The target is a ubiquitin-like domain-containing protein from Cyanophyceae.

Target sequence: MSGSISLVIRSADQTRKASVTLPKNLSVEELVQATQQRWNLPNKTSYAVRVERTGQQLDPGTTLGTVGVMENDVLEVYPILEAG

Starting nanobody, numbered sequentially along its chain: QVQLVESGGGLVQAGGSLRLSCAASGSILEILYNGWYRQAPGKQRELVAAITSGGSTRYADSVKGRFTISRGNAKNTVYLQMNSLSVEDTAVYYCAAIILLPTPDPGVDTWNDYWGQGTQVTVSS

Modelled complex:
């Protein structure tokens, strides 16, 4: 069945790690929401995802299959600051 | 282990409705995401509807306003209500889930996607 990709998801402080197999049609925003929920990340903080290999930050509205991640890439979930 | 089983597919006339069900069973710590996907002959599999554990939903443009994904009162069940069906909706429909699995190492999660075997939906004119 095509359409799945295996990855590692890691928190920026490196205290949390998940070995995952996910649908390629999963959006980056859905990945962030699942990660925030699972790891109890602060709800008032915005989070982004970066591919460790390339350093590229992923757009939230795109899917894993369209953003050029490769099998076994590490995706880092990190907080971003927004000026108030 | 973990199995997803779809039900509710079949033959329906255009304009009609069907409700698909997906039940997950096995050793499940948490379901992080549920999705319905479909594949018509000669086409690539596409997302139809998704729901996250927090309740956010996403729909393909072709089904917005006609299809609704929801969770049931029964544990580990997700539904797809399909209204106003047309022949273009004919496909095999697959249930998917991202499921947190038990691991021996605290602080290291394992999440896997799981897929059902599919249920045929055929819309006749």
């Amino acid at each position: 069945m095509s359409g799945s990709i295996s990855l590692v998801i890691r928190s920026a402080d490196q205290t949390r790690k998940a070995s995952v197999t996910l649908p390629k049609n999963l959006s980056v925003e859905e990945l962030v929401q699942a990660t925030q929920q699972r790891w109890n990340l602060p709800n008032k903080t915005s989070y982004a995802v970066r591919v460790e290999r390339t350093g590229q930050q992923l757009d939230p509205g795109t899917t894993l299959g369209t953003v050029g991640v490769m099998e076994n890439d590490v995706l880092e979930v990190y907080p971003i600051l927004e000026a108030g | 282990q973990v199995q997803l089983v779809e039900s509710g597919g079949g033959l329906v006339q255009a304009g009609g409705s069907l409700r698909l069900s997906c039940a997950a069973s096995g050793s499940i710590l948490e379901i992080l995401y549920n999705g319905w996907y479909r594949q018509a002959p000669g086409k690539q599999r596409e997302l139809v509807a998704a729901i996250t554990s927090g309740g956010s939903t996403r729909y393909a443009d072709s089904v917005k306003g006609r299809f609704t994904i929801s969770r049931g009162n029964a544990k580990n069940t997700v539904y797809l209500q399909m209204n106003s069906l047309s022949v273009e909706d004919t496909a095999v429909y697959y249930c998917a889930a991202i499921i947190l699995l038990p691991t021996p190492d605290p602080g290291v999660d394992t999440w896997n996607d799981y897929w059902g075997q599919g249920t045929q939906v055929t819309v006749s004119s």

Every structure here is predicted, and every verdict on binding is computed from those models rather than measured.

What does D113F do in the binder's CDR3? The aspartate hydrogen-bonds to the target's S4, pairs backbone to backbone with T21, and lies against T21, L22 and P23. This design comes out behind the starting nanobody in the prediction, so the start remains the baseline, the best design so far. F113 keeps the backbone bond and the P23 contact but gives up the rest, and the binder's Y33, W111 and W115 also lose some packing. A rigid ring may be too bulky for this spot.

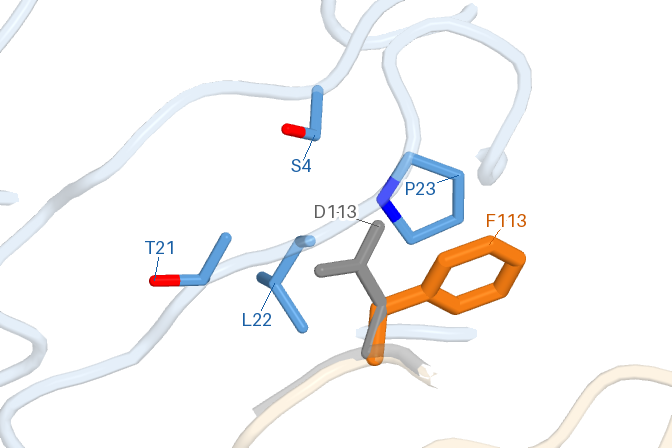
D113F beside target S4, T21, L22 and P23, with the old side chain in gray, the new one in orange and target residues in blue. Throughout, dashed lines are the polar contacts of just the one model drawn; only those that persist from model to model count as bonds in the text.

How does T110Y fare? This CDR3 threonine only grazes the target's S19. The prediction puts the design about level with the baseline, and the swap is not kept. Tyrosine does settle against S19, but covering a small polar residue apparently adds little.

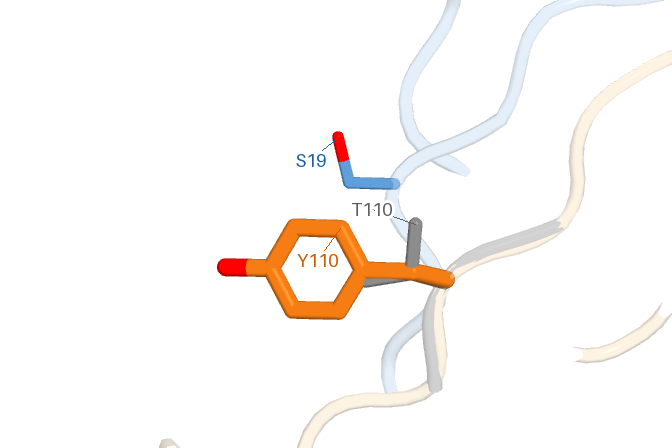
T110Y next to target S19.

What happens when CDR2 takes A50K and S56G together? A50 sits at the fringe of the target's E30, while S56 hydrogen-bonds to the target's Q33. The pair comes out far behind in the prediction. No reliable bound arrangement emerges, so there are no new contacts to read. A long lysine might crowd the interface, and glycine lacks the serine hydroxyl, but the two effects cannot be separated.

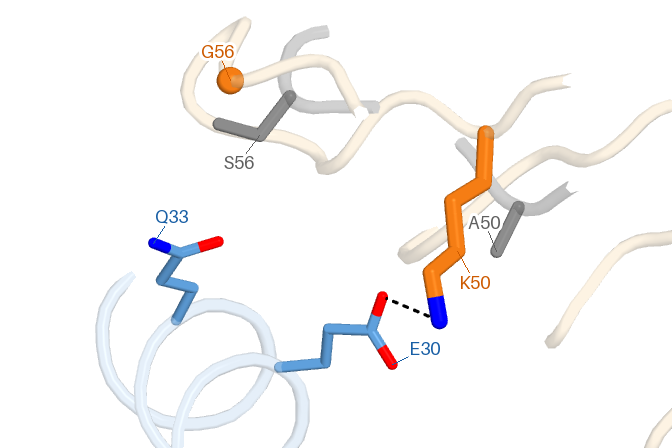
A50K and S56G with target E30 and Q33.

What about R58H with W111Y? R58 in CDR2 forms a salt bridge with the target's E30 and a hydrogen bond to the backbone of N25. W111 in CDR3 lies between a target strand (A18, V20) and helix (A34, T35, R38), its backbone bonded to S19 and T21. In the prediction this design falls far behind, and the binder cannot be placed with confidence. Histidine is shorter than arginine and mostly uncharged, and tyrosine fills less space than tryptophan, so either swap could be responsible.

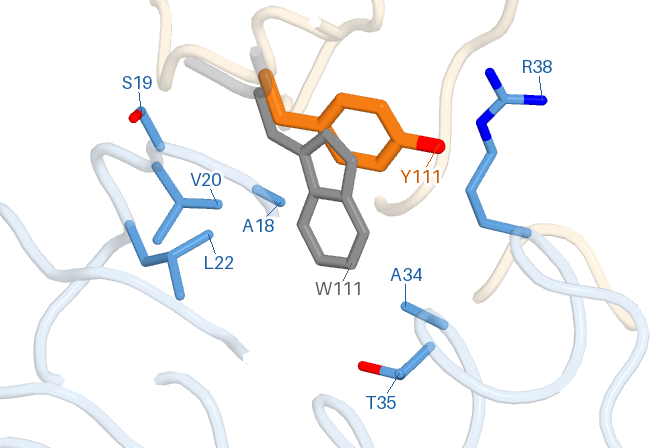
W111Y, laid onto the earlier design's pose, among target A18, V20, A34, T35 and R38.

Where does Y33N leave the binder? This CDR1 tyrosine rests on the target's L26 and E30. The design comes out behind in the prediction. Asparagine scarcely reaches either residue, and the binder's T52 loses its packing on E30, although its S53 gains a hydrogen bond to the target's Q37. The ring probably provides coverage that a small amide cannot.

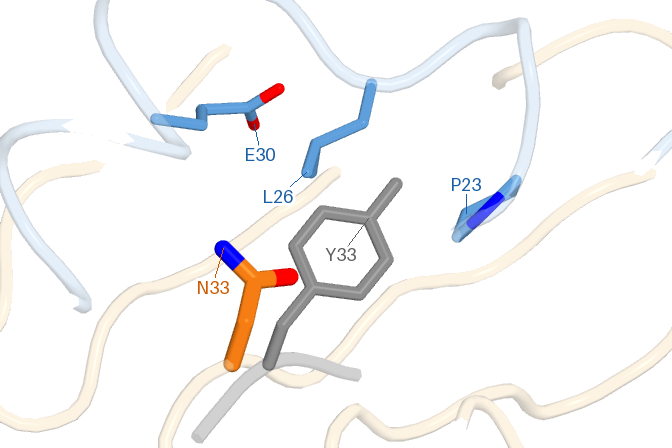
Y33N near target P23, L26 and E30.

How do S56L and W111K work as a pair? S56 supplies a CDR2 hydrogen bond to the target's Q33, and W111 fills the space between the target's strand and helix. The prediction leaves the design far behind, without a trustworthy model of the complex. Leucine cannot make a side-chain hydrogen bond, and lysine brings a charge to a largely nonpolar site. Both are plausible costs, and this design isolates neither.

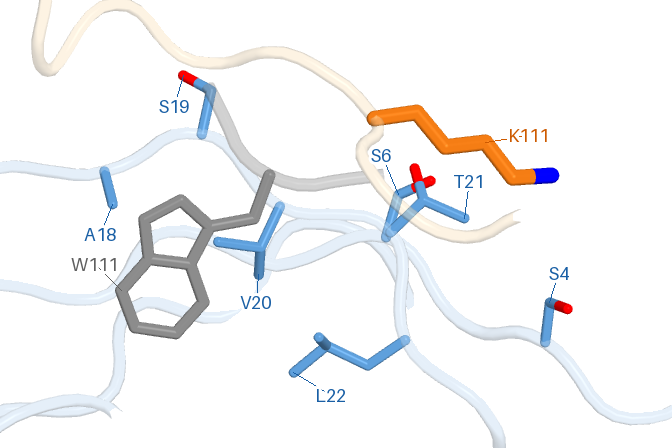
W111K, laid onto the earlier design's pose, with target S4, S6 and A18 through L22.

What follows from D109E in CDR3? The aspartate pairs with the backbone of the target's K17 and S19, contacts A18 and R38, forms a salt bridge with R38 and hydrogen-bonds to W39. This design comes out ahead in the prediction and becomes the baseline. Glutamate preserves all those interactions. Around it, the binder's E30 gains a salt bridge to target R38, V108 meets target K17, and W111 meets target W39, while T52 loses its bond to target Q33 and W111 its contact with target A34. The extra methylene may let the loop sit more comfortably while the charge stays in place.

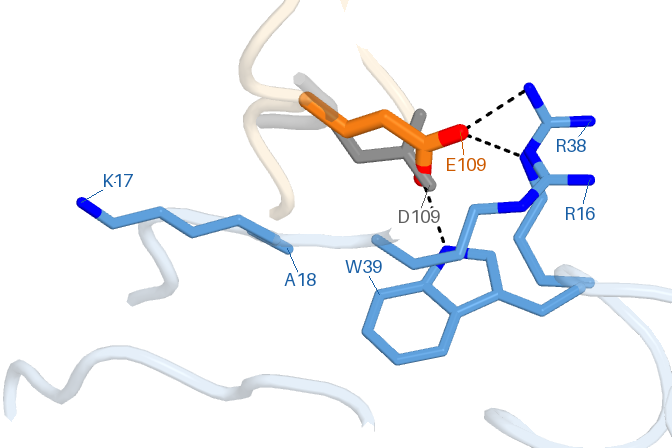
D109E among target R16, K17, A18, R38 and W39.

What is the effect of L100D? This CDR3 leucine leans on the target's R38. The predicted result is roughly a tie, so leucine stays. Aspartate keeps the contact and adds a salt bridge to R38, and the binder's E109 gains one to target R16. However, V108 and E109 lose contacts with target K17, and R58 loses packing on target E30. The gains and losses may cancel.

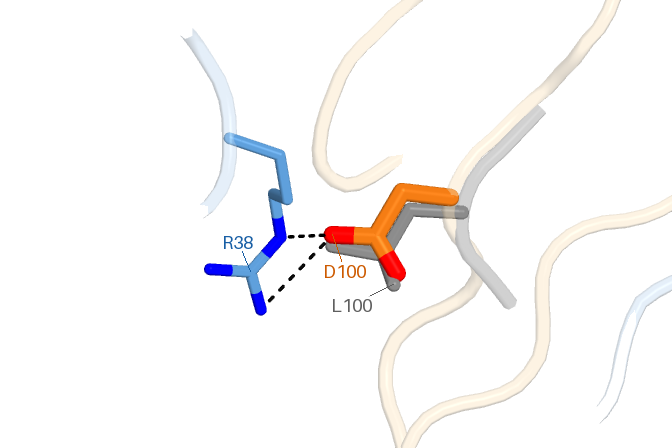
L100D beside target R38.

How does the binder respond to W111Q? In the baseline, the tryptophan touches the target's A18, V20, T35, R38 and W39, with backbone bonds to S19 and T21. The design lands far behind in the prediction, and its position on the target is uncertain. Here the loss belongs to position 111 alone. Glutamine could in principle make the same backbone bonds, which suggests that the large indole ring is what anchors this stretch.

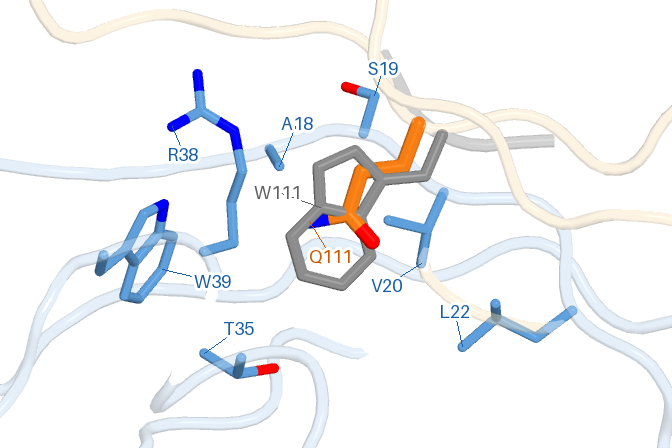
W111Q with target A18, V20, T35, R38 and W39.

What does E109Y bring? The glutamate engages the target's R38 and W39, lies against A18, and pairs with the backbone of K17 and S19. This swap comes out far behind in the prediction, yielding no dependable complex. Tyrosine has no negative charge to offer R38, and its ring may not fit where the carboxylate sits.

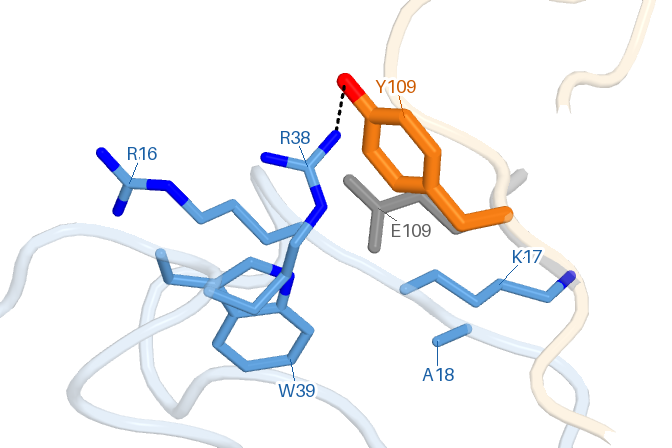
E109Y near target R16, K17, A18, R38 and W39.

And E109G? It replaces the same glutamate, the partner of the target's R38 and W39. The prediction places it far behind the baseline. Glycine retains only the backbone bond to target S19, and the contacts that the binder's E30, V108 and W111 gained with D109E disappear. Hydrogen bonds form from binder E30 to target Q37 and from T52 to target Q33, but do not compensate. Together with tyrosine, this points to a need for an acidic side chain.

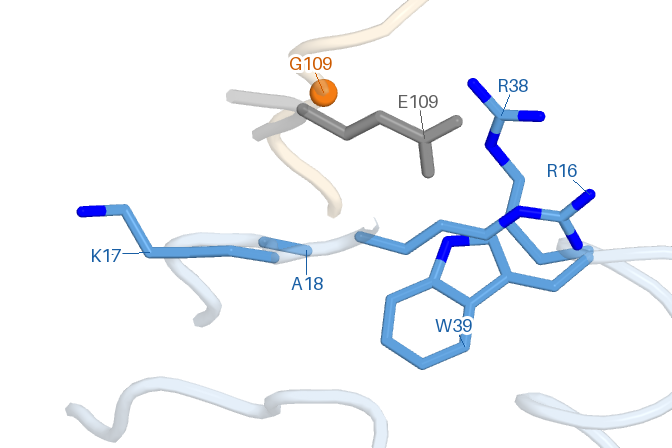
E109G with target R16, K17, A18, R38 and W39.

What comes of combining W111N and D113M? Both CDR3 residues bond to the backbone of the target's T21, with W111 reaching toward the helix and D113 toward S4 and P23. The combination trails far behind in the prediction, and no convincing pose is found. Given W111Q, losing the tryptophan could be explanation enough, while methionine's own effect remains unknown.

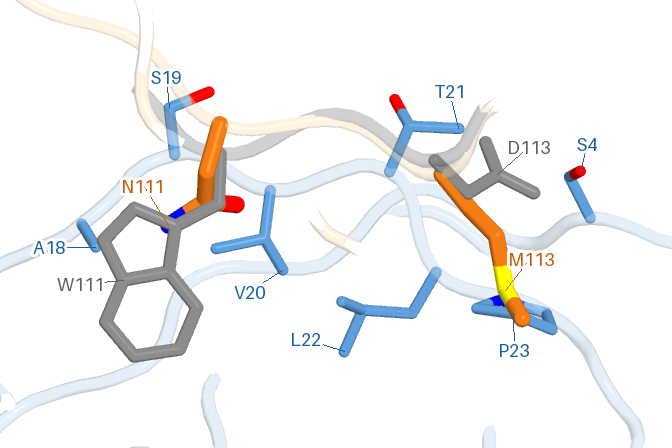
W111N and D113M, laid onto the earlier design's pose, along target S4 and A18 through P23.

How does D113L compare? The aspartate still hydrogen-bonds to the target's S4 and the T21 backbone, and lies along T21, L22 and P23. Leucine comes out ahead in the prediction, joining D109E in the new baseline. It keeps the backbone bond and the packing on T21 and P23. The binder's Y37 gains a hydrogen bond to target N25, T52 regains its bond to target Q33, and W115 leaves target P23. Both leucine and phenylalanine give up the S4 bond, so their opposite outcomes may reflect shape, though they are tested on different baselines.

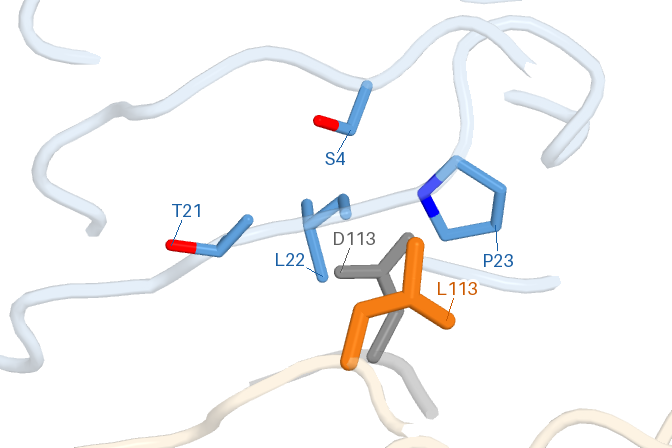
D113L beside target S4, T21, L22 and P23.

What does E30D do in the binder's CDR1? This glutamate forms a salt bridge with the target's R38. The design stays about even in the prediction and is not carried forward. The shorter aspartate hardly reaches R38, suggesting that this bridge contributes little, perhaps because the binder's E109 already pairs with that arginine.

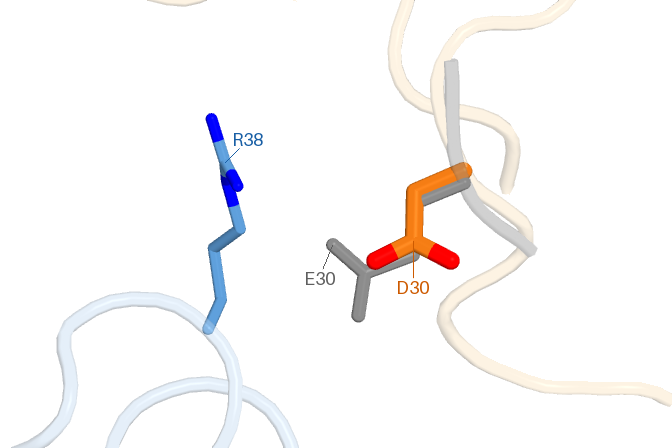
The binder's E30D next to target R38.

What happens with Y33W and G107Y together? In this baseline Y33 rests on the target's L26, and G107 in CDR3 just brushes the target's K17. The prediction puts the pair ahead, and both swaps enter the baseline. W33 spreads over target P23, L26 and E30 and hydrogen-bonds to E30, whereas Y107 remains marginal to K17. The binder's L47 also meets target N25, and the G54 backbone bonds to target Q37. The contacts suggest a role for the broader ring and its NH donor, but neither swap is tested alone, so the credit stays with the pair.

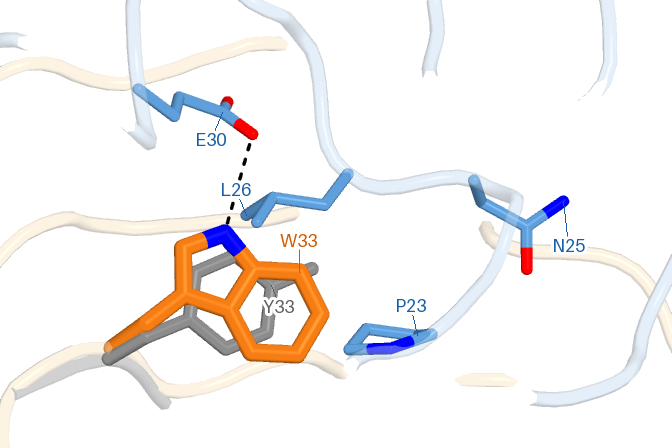
Y33W among target P23, N25, L26 and E30.

How does W33L fare? The tryptophan covers the target's P23, L26 and E30 and donates a hydrogen bond to E30. This design comes out far behind in the prediction. Leucine holds only the packing on E30, and the recent contacts of the binder's L47 and G54 vanish. As asparagine also trails at this position, a broad aromatic face seems to matter more than hydrophobicity alone.

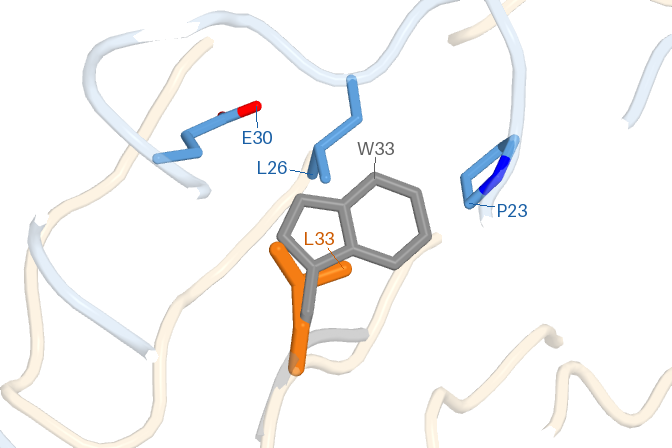
W33L with target P23, L26 and E30.

What about T110I? The CDR3 threonine makes only glancing contact with the target's S19. Neither design pulls clearly ahead in the prediction, so the baseline stands. Isoleucine is similarly peripheral, while the neighboring E109 trades its backbone bond with target K17 for a salt bridge with R16. As with T110Y, the side chain here appears to matter little.

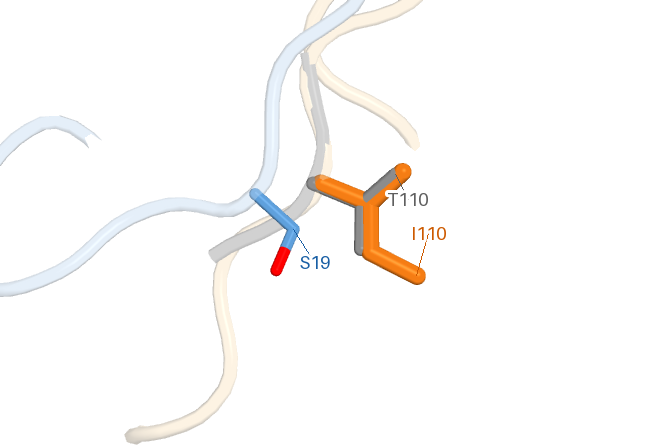
T110I beside target S19.

What does G54V change in CDR2? The glycine hydrogen-bonds through its backbone to the target's Q37. The design finishes about level in the prediction, and glycine is retained. Valine loses that bond but lies against target Q33 and Q37, which may be an even exchange.

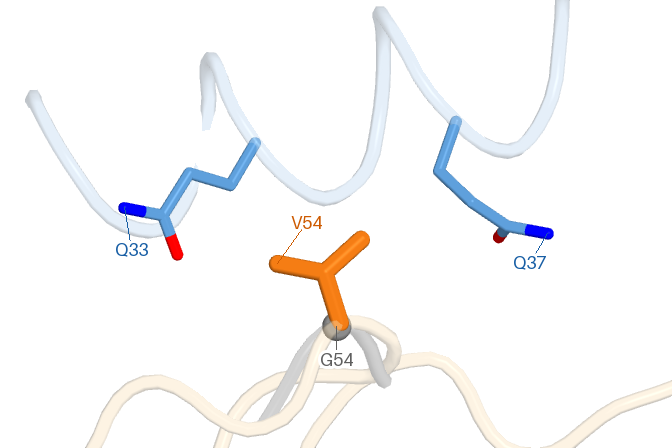
G54V near target Q33 and Q37.

How does G54T compare? It replaces the same glycine, whose backbone bonds to the target's Q37. The prediction again shows little difference, and the baseline is unchanged. Threonine keeps that bond, packs against Q37 and adds a hydrogen bond to target Q33. The contacts do not explain why these additions bring no advantage.

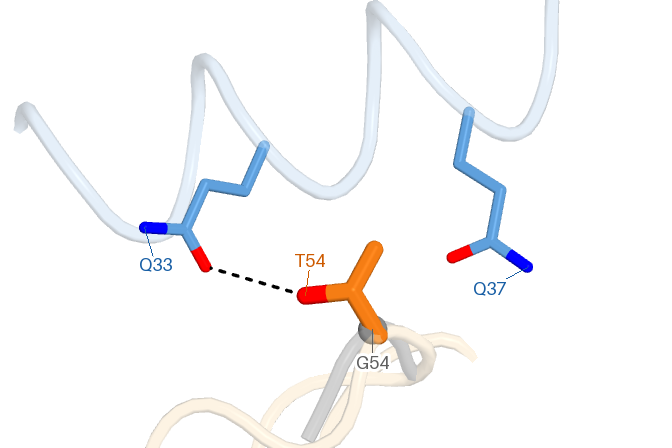
G54T with target Q33 and Q37.

The best design overall carries Y33W, G107Y, D109E and D113L. It comes out far ahead of the starting nanobody in the prediction, with a confidently modelled interface.

Final sequence: QVQLVESGGGLVQAGGSLRLSCAASGSILEILWNGWYRQAPGKQRELVAAITSGGSTRYADSVKGRFTISRGNAKNTVYLQMNSLSVEDTAVYYCAAIILLPTPDPYVETWNLYWGQGTQVTVSS

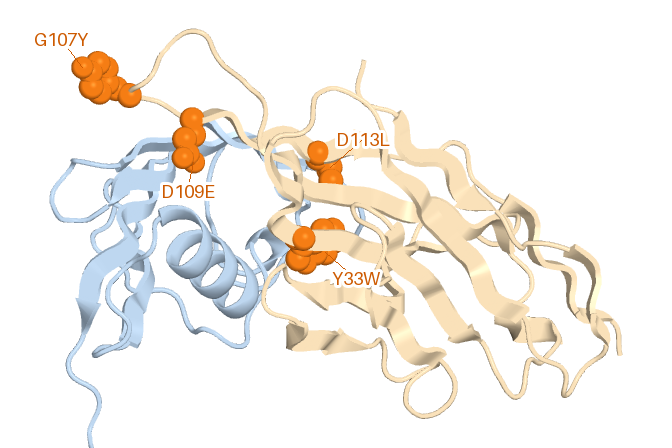
The whole final complex, with the target in pale blue, the binder in pale orange and the side chains that differ from the start as orange spheres.

Against this target, the predictions favor a CDR3 whose backbone pairs with the target strand at K17, S19 and T21, using binder positions 109, 111 and 113. Position 109 does best with an acid directed at the target's R38 and W39, glutamate more so than aspartate. Position 111 favors tryptophan between strand and helix, and every design that replaces it falls far behind. At 113, leucine suits the surface of target T21 and P23. In CDR1, the predictions favor a large aromatic at 33 over target P23, L26 and E30, with tryptophan doing best in the company of Y107.

The binder's S56 and R58 offer polar partners to target Q33, N25 and E30 and are sensible to keep, as is the small A50, although all three are changed only in paired swaps. Binder positions 30, 54, 100 and 110 tolerate the swaps tried, and an extra salt bridge or hydrogen bond there need not improve predicted binding. The changes to avoid are removing the acid at 109, replacing the tryptophan at 111, giving up the aromatic ring at 33 and placing phenylalanine at 113.